# Designing a minibinder for a ribbon-helix-helix protein

The target is a ribbon-helix-helix domain-containing protein from an unclassified Exiguobacterium.

Target sequence: MAASKSRANIYLPEEVHQWYKDRASNQGNTMSGLASFVLQKYMLETKYMEEDLPKFIEIAEKMGYEDPDGLIQVMKTMMEKTAGD

Starting binder: DLEDIVELAIIIARFFLREAFKVAKKGEKSRKKYRKAFRKYAKAVKKFFKENGLDKDIKRVEDYEEIFENIMDNN

Computed backbone of the complex, before any changes:
């Protein structure tokens, strides 16, 4: 089974490579650390738009909650019910 | 439905992570407040998962906690 972290090799155009190297250095970070951070951010933003938000709305509608501002309250209520106290 | 509740809990955890990128650019006071909120949420979710024998899902939350702290510390 895979470890909790995986290594990937990525080929970058020289300009892109140098930009990330310089930016990471200015932050006191490694280039690989900055790149990992950027890849995680991209995944989270994309997954949010394409998967998580639609699924959240689908489940909320299944439970009778149609108010967008109330979706967080839906989750809070569900957590309270299933957690018991 | 337990599966739906687990999925919502995990989705909400990812909402916290997504928003953390924005909060990480804010002042220390805002970051501390947000960090406290996520930690409280994650603790409640892990307790719920533990009580229901969902050890694999606990691991998912623990991975998100690590990512979250890294986001908040590397502003």
């Amino acid at each position: 089974m895979a470890a909790s972290k995986s290594r990937a090799n990525i080929y970058l155009p020289e300009e892109v490579h140098q930009w990330y190297k310089d930016r990471a250095s200015n932050q006191g970070n490694t280039m690989s650390g900055l790149a990992s951070f950027v890849l995680q951010k991209y995944m989270l933003e994309t997954k949010y738009m394409e998967e998580d938000l639609p699924k959240f709305i689908e489940i909320a509608e299944k439970m009778g909650y149609e108010d967008p501002d109330g979706l967080i309250q839906v989750m809070k209520t569900m957590m309270e019910k299933t957690a018991g106290d | 439905d337990l599966e739906d509740i687990v999925e919502l809990a995990i989705i909400i955890a990812r909402f916290f992570l997504r928003e953390a990128f924005k909060v990480a650019k804010k002042g220390e006071k805002s970051r501390k407040k947000y960090r406290k909120a996520f930690r409280k949420y994650a603790k409640a979710v892990k307790k719920f998962f533990k009580e229901n024998g969902l050890d694999k899902d606990i691991k998912r939350v623990e991975d998100y906690e690590e990512i979250f702290e890294n986001i908040m510390d590397n502003n």

Every structure and outcome here is a computed prediction, with nothing measured in a lab.

## 1. I12L/R18N

In the binder's first helix, Ile12 rests on target Phe56 and Met75, while Arg18 lies against target Tyr48 and forms a salt bridge with Glu45. The variant is predicted to bind on par with the starting design, which remains the current lead.

Leu12 keeps only target Met75. Asn18 gives up the salt bridge but hydrogen-bonds to the backbone of target Leu44. New nonpolar contacts elsewhere on the helix may help offset the losses.

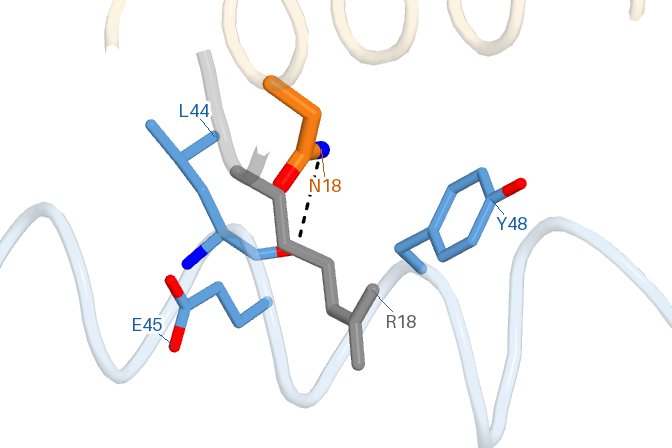
R18N beside target Leu44, Glu45 and Tyr48, with the old side chain gray, the new one orange and target residues blue. Here and below, any dashes link polar atoms that lie close in one sampled model; the text goes by what most predictions agree on, which may be fewer bonds.

## 2. L8K/Y41M/F48L

Binder Leu8, in helix 1, sits among target Phe56, Ile59 and Met75. In helix 2, Tyr41 has no stable target contact and Phe48 grazes target Thr82. These mutations are expected to leave the binder holding far less tightly, and they are dropped.

No reliable pose emerges. Placing a charged lysine in a hydrophobic patch is a plausible cause, though removing the aromatic rings could also disturb the binder's fold.

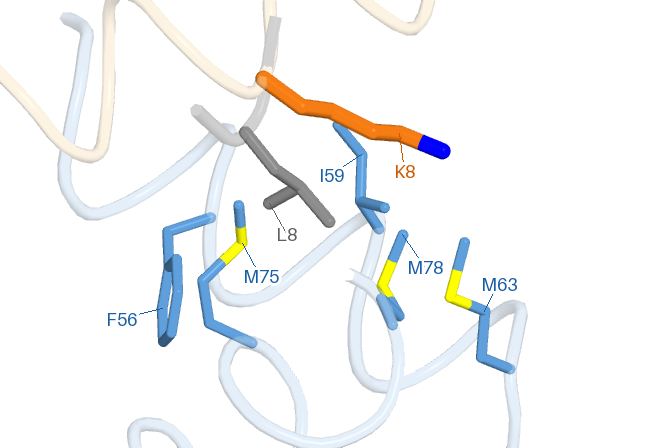
L8K overlaid on the earlier pose, near target Phe56, Ile59 and Met75.

## 3. R18K/F21I

Binder Arg18 meets target Glu45 and Tyr48, and Phe21, a turn along helix 1, covers target Phe37, Lys41 and Leu44. Once both mutations are in, predicted affinity is about unchanged, so the current lead stands.

Lys18 retains only target Tyr48, and Ile21 only target Lys41. The salt bridge has again gone without a net penalty, which suggests it is dispensable.

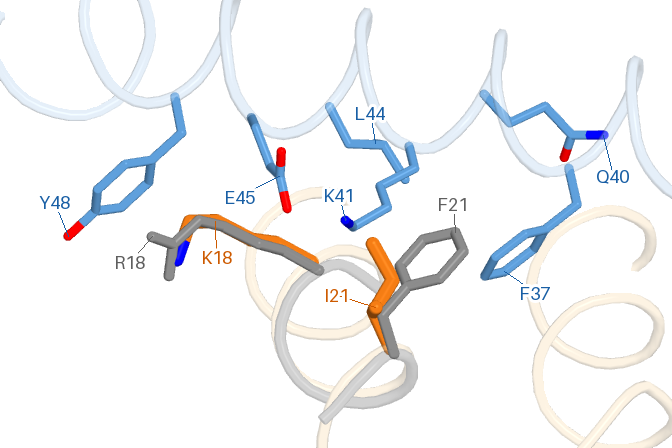
R18K and F21I with target Phe37, Lys41, Leu44, Glu45 and Tyr48.

## 4. I5T/F21L/I67D

Binder Ile5, in helix 1, touches target Met78, and Phe21 covers target Phe37, Lys41 and Leu44. Ile67, in helix 3, brushes target Gln40. The prediction is a looser binder than the current lead, and the variant is set aside.

The pose is too uncertain to read. Making both isoleucines polar may cost hydrophobic packing, but no single mutation can be blamed.

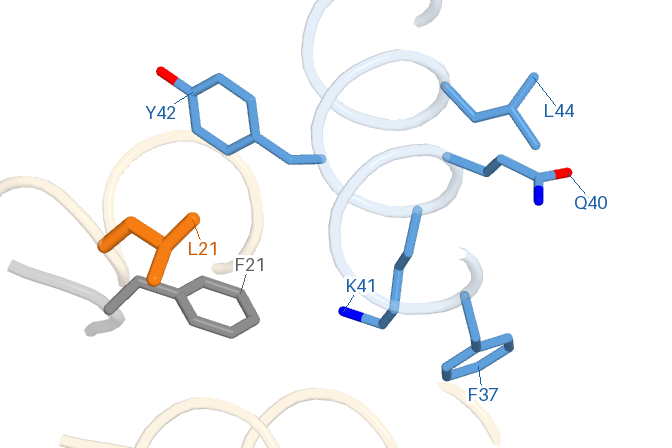
F21L with target Phe37, Lys41 and Leu44.

## 5. A9R

Binder Ala9, in helix 1, only just reaches target Met75. A9R is expected to leave the binder gripping more tightly, and this variant becomes the current lead.

Arg9 finds no lasting partner on the target, and binder Ile12 loses target Phe56. The contacts do not explain the gain.

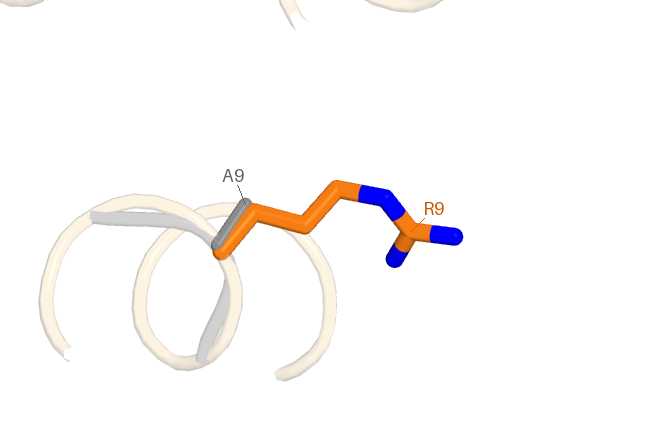
A9R, with the old binder overlaid on the new pose and no target residue close enough to draw.

## 6. F21L/K50R/N74F

Binder Phe21 lies on target Phe37, Lys41 and Leu44, while Lys50 in helix 2 makes no steady contact. Asn74, in the binder's C-terminal loop, touches target Phe37. With these mutations in place, predicted affinity is higher, and all three are carried forward.

Phe74 spreads across target Asn29, Leu34 and Phe37. Leu21 keeps target Phe37 and Lys41 and trades Leu44 for Glu45. An aromatic ring covering a largely nonpolar patch could explain the gain, although its contribution is not isolated.

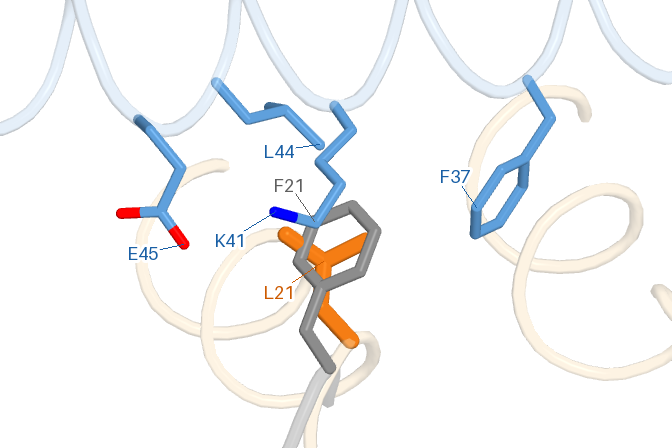
F21L among target Phe37, Lys41, Leu44 and Glu45.

## 7. F15M/R18L

Midway along helix 1, binder Phe15 contacts target Tyr48, Asp52, Phe56, Met75 and Met79. Arg18 pairs with target Glu45 and leans on Tyr48. The variant is modelled as tighter than the current lead and replaces it.

Met15 keeps target Tyr48, Met75 and Met79, and Leu18 fits against target Leu44, Glu45 and Tyr48. Binder Asn70 also gains a hydrogen bond to target Gln40. Leucine may suit this partly hydrophobic surface better than arginine, but the flexible methionine could matter too.

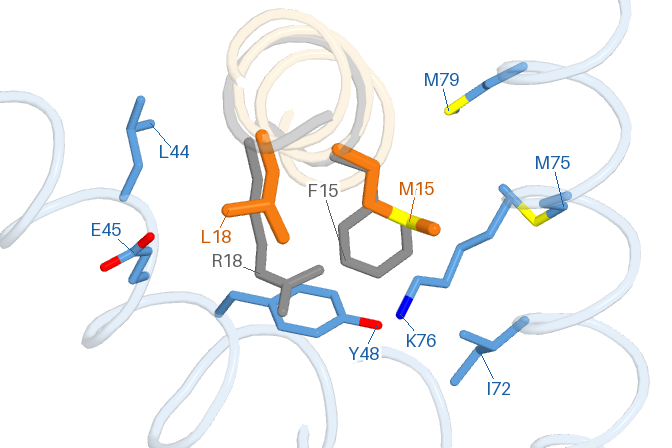
F15M and R18L with target Leu44, Glu45, Tyr48, Met75 and Met79.

## 8. L18M

Binder Leu18 now nestles against target Leu44, Glu45 and Tyr48. L18M is predicted to weaken binding, so leucine stays.

Met18 reaches the same residues, so the list of partners does not explain the loss. The longer, more flexible chain may fit less snugly or cost more to hold still.

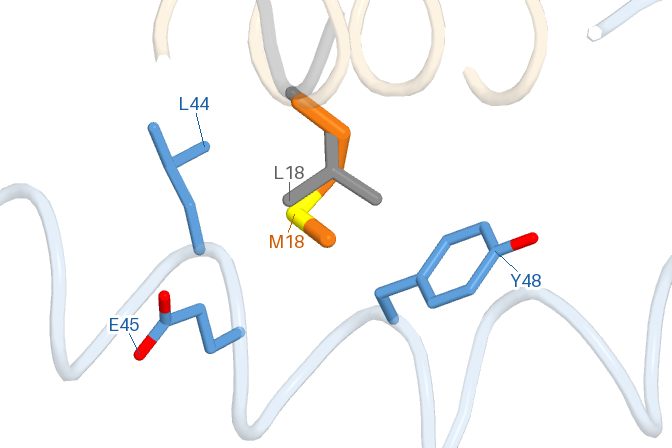
L18M against target Leu44, Glu45 and Tyr48.

## 9. K33R/Y64I

Binder Lys33, in helix 2, touches target Thr82, whereas Tyr64 in helix 3 has no consistent target contact. Once these mutations are in, computed affinity rises, and both join the current lead.

Arg33 spans target Thr82 and Ala83, and binder Leu21 regains its contact with target Glu45. The broad guanidinium group may cover this helix end better. Ile64 stays off the interface, so any effect it has is probably indirect.

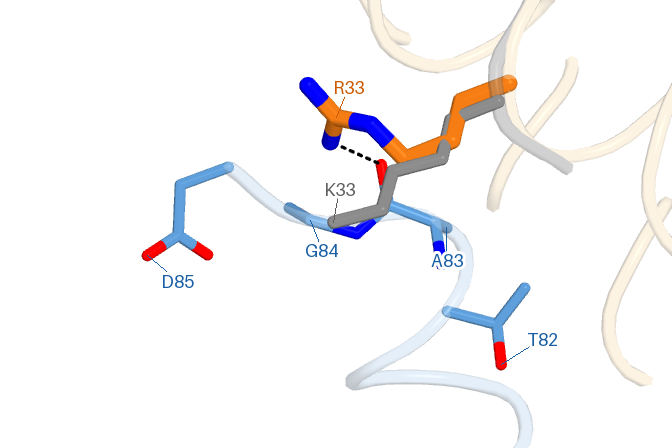
K33R near target Thr82, Ala83, Gly84 and Asp85.

## 10. E19K

Binder Glu19, in helix 1, lies against target Met79 and Glu80, close to the latter's like charge. The variant is predicted to be looser than the current lead and is not kept.

Reversing the charge looks attractive, yet Lys19 forms no salt bridge and touches only target Met79. Binder Ser30 also loses its hydrogen bond to the backbone of target Ala83, which may contribute to the decline.

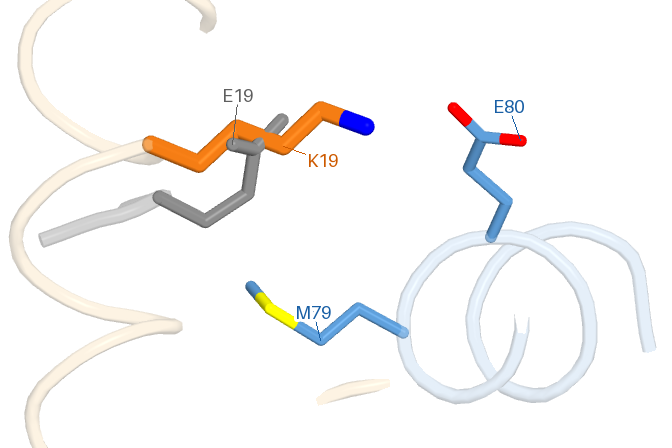
E19K beside target Met79 and Glu80.

## 11. L18I/Y34F

Binder Leu18 contacts target Leu44, Glu45 and Tyr48, and Tyr34 in helix 2 rests on target Met79 and Ala83. The pair is expected to loosen the binder's hold, and neither mutation is retained.

Ile18 keeps the same neighbors, while Phe34 loses target Met79. Either isoleucine's branching near the backbone or the missing tyrosine hydroxyl could be responsible.

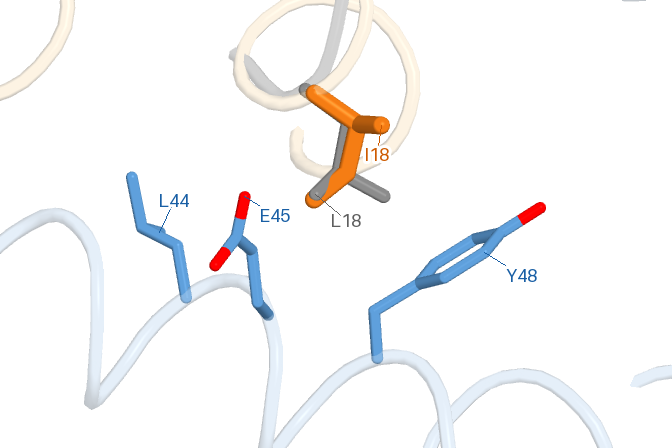
L18I with target Leu44, Glu45 and Tyr48.

## 12. L18A/N70R

Binder Leu18 covers target Leu44, Glu45 and Tyr48, and Asn70 in helix 3 hydrogen-bonds to target Gln40. With both replaced, predicted affinity is far lower, and the current lead stands.

Ala18 reaches only target Tyr48, and Arg70 merely skims target Ser36 and Gln40. Alanine is probably too small to fill its site, and arginine may be too long to reproduce the hydrogen bond.

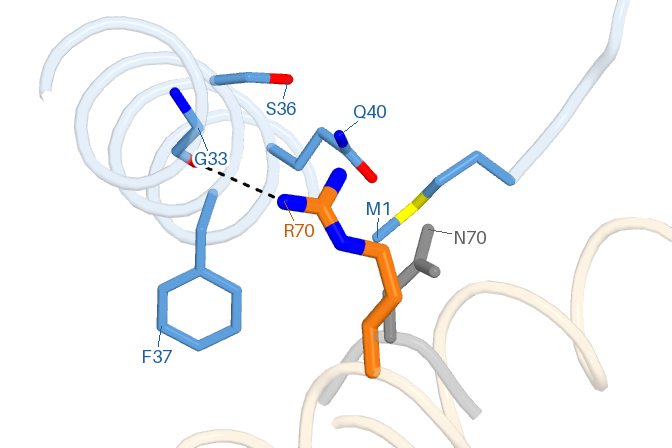
N70R near target Ser36, Phe37 and Gln40.

## 13. S30A/Y34F/F74N

In helix 2, binder Ser30 hydrogen-bonds to the backbone of target Ala83, and Tyr34 touches target Met79 and Ala83. Binder Phe74 covers target Asn29, Leu34 and Phe37. The variant is modelled as far looser than the current lead and is discarded.

Ala30 lacks the hydroxyl for that bond, Phe34 again loses target Met79, and Asn74 hardly reaches target Asn29. Weakening separate parts of the interface together may explain the size of the drop.

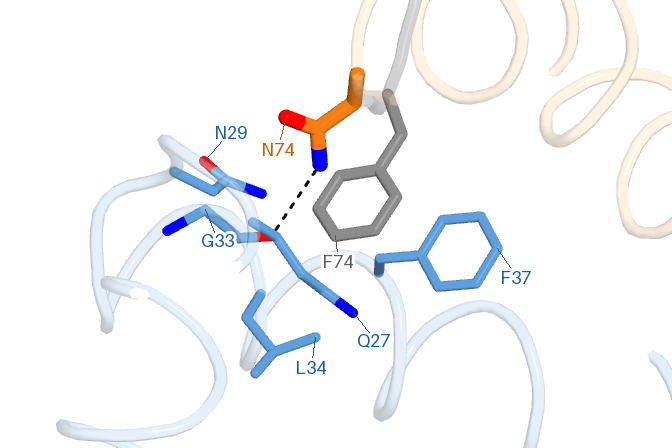
F74N with target Asn29, Leu34 and Phe37.

## 14. K26R

Binder Lys26, in the loop after helix 1, grazes target Gly84. K26R is expected to leave binding about as tight as before, so the current lead keeps lysine.

Arg26 hydrogen-bonds to the backbone of target Gly84, but binder Asn75 loses its bond to target Asn29. The changes may cancel.

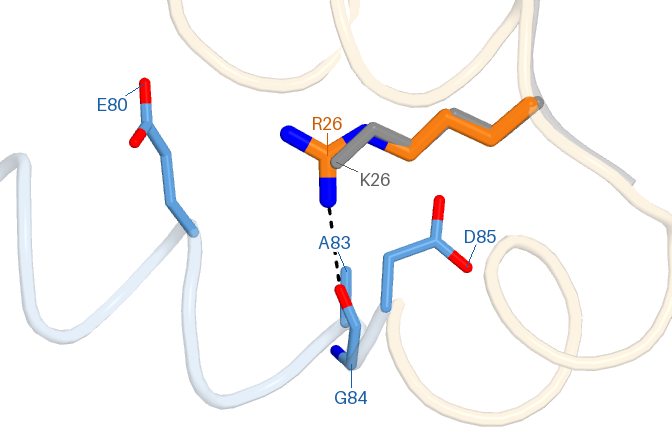
K26R near target Ala83, Gly84 and Asp85.

## 15. E19K/S30Q/F74V

Binder Glu19 touches target Met79 and Glu80, Ser30 bonds to target Ala83, and Phe74 lies over target Asn29, Leu34 and Phe37. Once these mutations are in, computed affinity falls steeply, and none is kept.

Lys19 contacts only target Glu80, Gln30 has no stable partner, and Val74 just brushes target Asn29 and Gly33. Position 74 may need size as well as hydrophobicity, although E19K is already unfavorable alone.

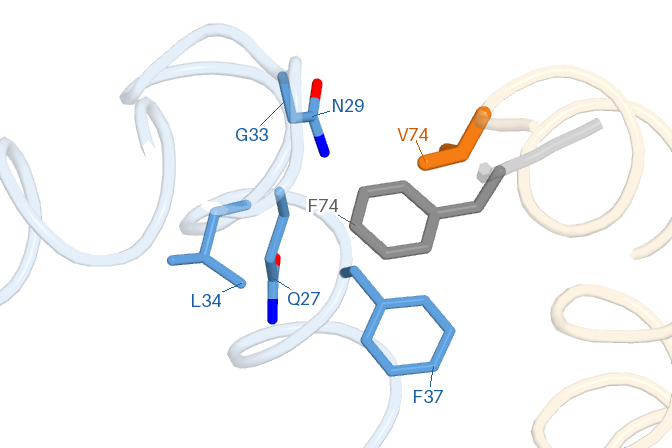
F74V with target Asn29, Gly33, Leu34 and Phe37.

## 16. K59R/N75M

Binder Lys59, in helix 3, has no steady target partner, and the terminal Asn75 hydrogen-bonds to target Asn29. Predicted binding is looser than for the current lead, which stays.

Arg59 remains off the interface, and Met75 exchanges the hydrogen bond for contact with target Phe37. That bond may be worth more than the added packing, even with a new salt bridge from binder Lys26 to target Asp85.

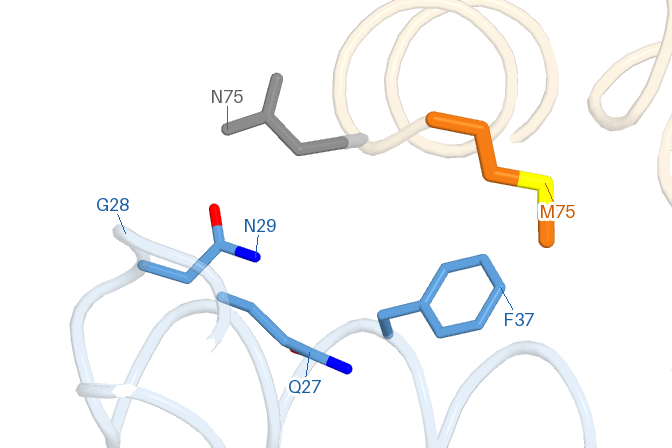
N75M near target Asn29 and Phe37.

## 17. F16V/L21F

In helix 1, binder Phe16 touches target Met79, and Leu21 meets target Phe37, Lys41 and Glu45. These mutations are expected to leave the binder holding far less tightly, and both are dropped.

Val16 still reaches target Met79, and Phe21 trades target Glu45 for Leu44. Such modest shifts do not account for so large a loss. The smaller, β-branched valine might destabilize the helix, or the restored ring might fit poorly here.

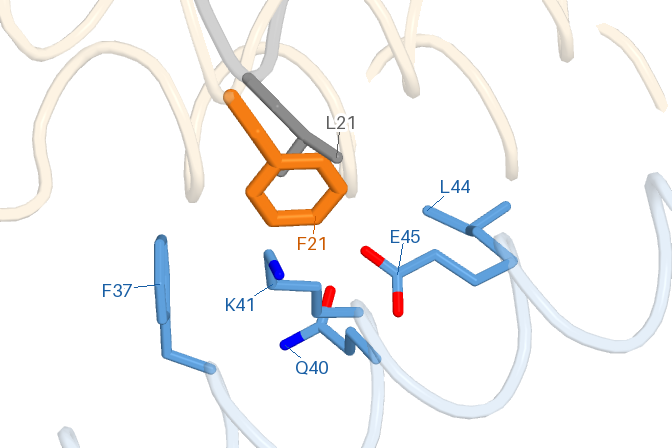
L21F among target Phe37, Lys41, Leu44 and Glu45.

## What the target wants from a binder

The best design overall is variant 9, carrying A9R/F15M/R18L/F21L/K33R/K50R/Y64I/N74F. Its interface is modelled with confidence, and it is predicted to bind far better than the starting design.

Final binder: DLEDIVELRIIIARMFLLEALKVAKKGEKSRKRYRKAFRKYAKAVKKFFRENGLDKDIKRVEDIEEIFENIMDFN

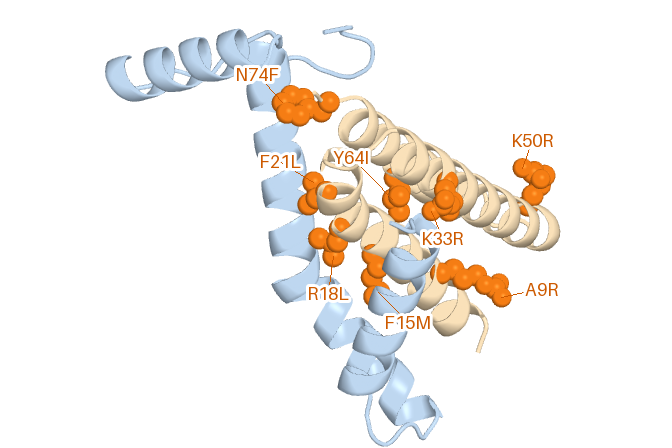
The final complex, with the target pale blue, the binder pale orange and side chains that differ from the start as orange spheres.

The predictions favor a hydrophobic face along binder helix 1. Leu8 and Ile11 meet the patch around target Phe56, while Ile12, Met15 and Phe16 together cover target Met75 and Met79. Binder Leu17, Leu18 and Leu21 follow the target helix from Phe37 to Tyr48. Shape appears to matter at position 18, where leucine beats methionine in a direct comparison. Salt bridges flank this face, from binder Asp1 and Asp4 to target Lys62 and from binder Arg14 to target Asp52, though no variant tests them.

Elsewhere, the favored design places a large aromatic side chain at binder position 74, over target Leu34 and Phe37, and sets binder Arg33 and Tyr34 against target Ala83. Short polar side chains at binder Ser30, Asn70 and Asn75 hydrogen-bond to target Ala83, Gln40 and Asn29, respectively. Support for these choices comes from combined mutations, so each is tentative.

The predictions disfavor lysine at binder position 19, despite the nearby acidic residue. With less certainty about individual causes, they also argue against a charge at position 8, small side chains at 16, 18 or 74, and replacing the short hydrogen-bonding residues.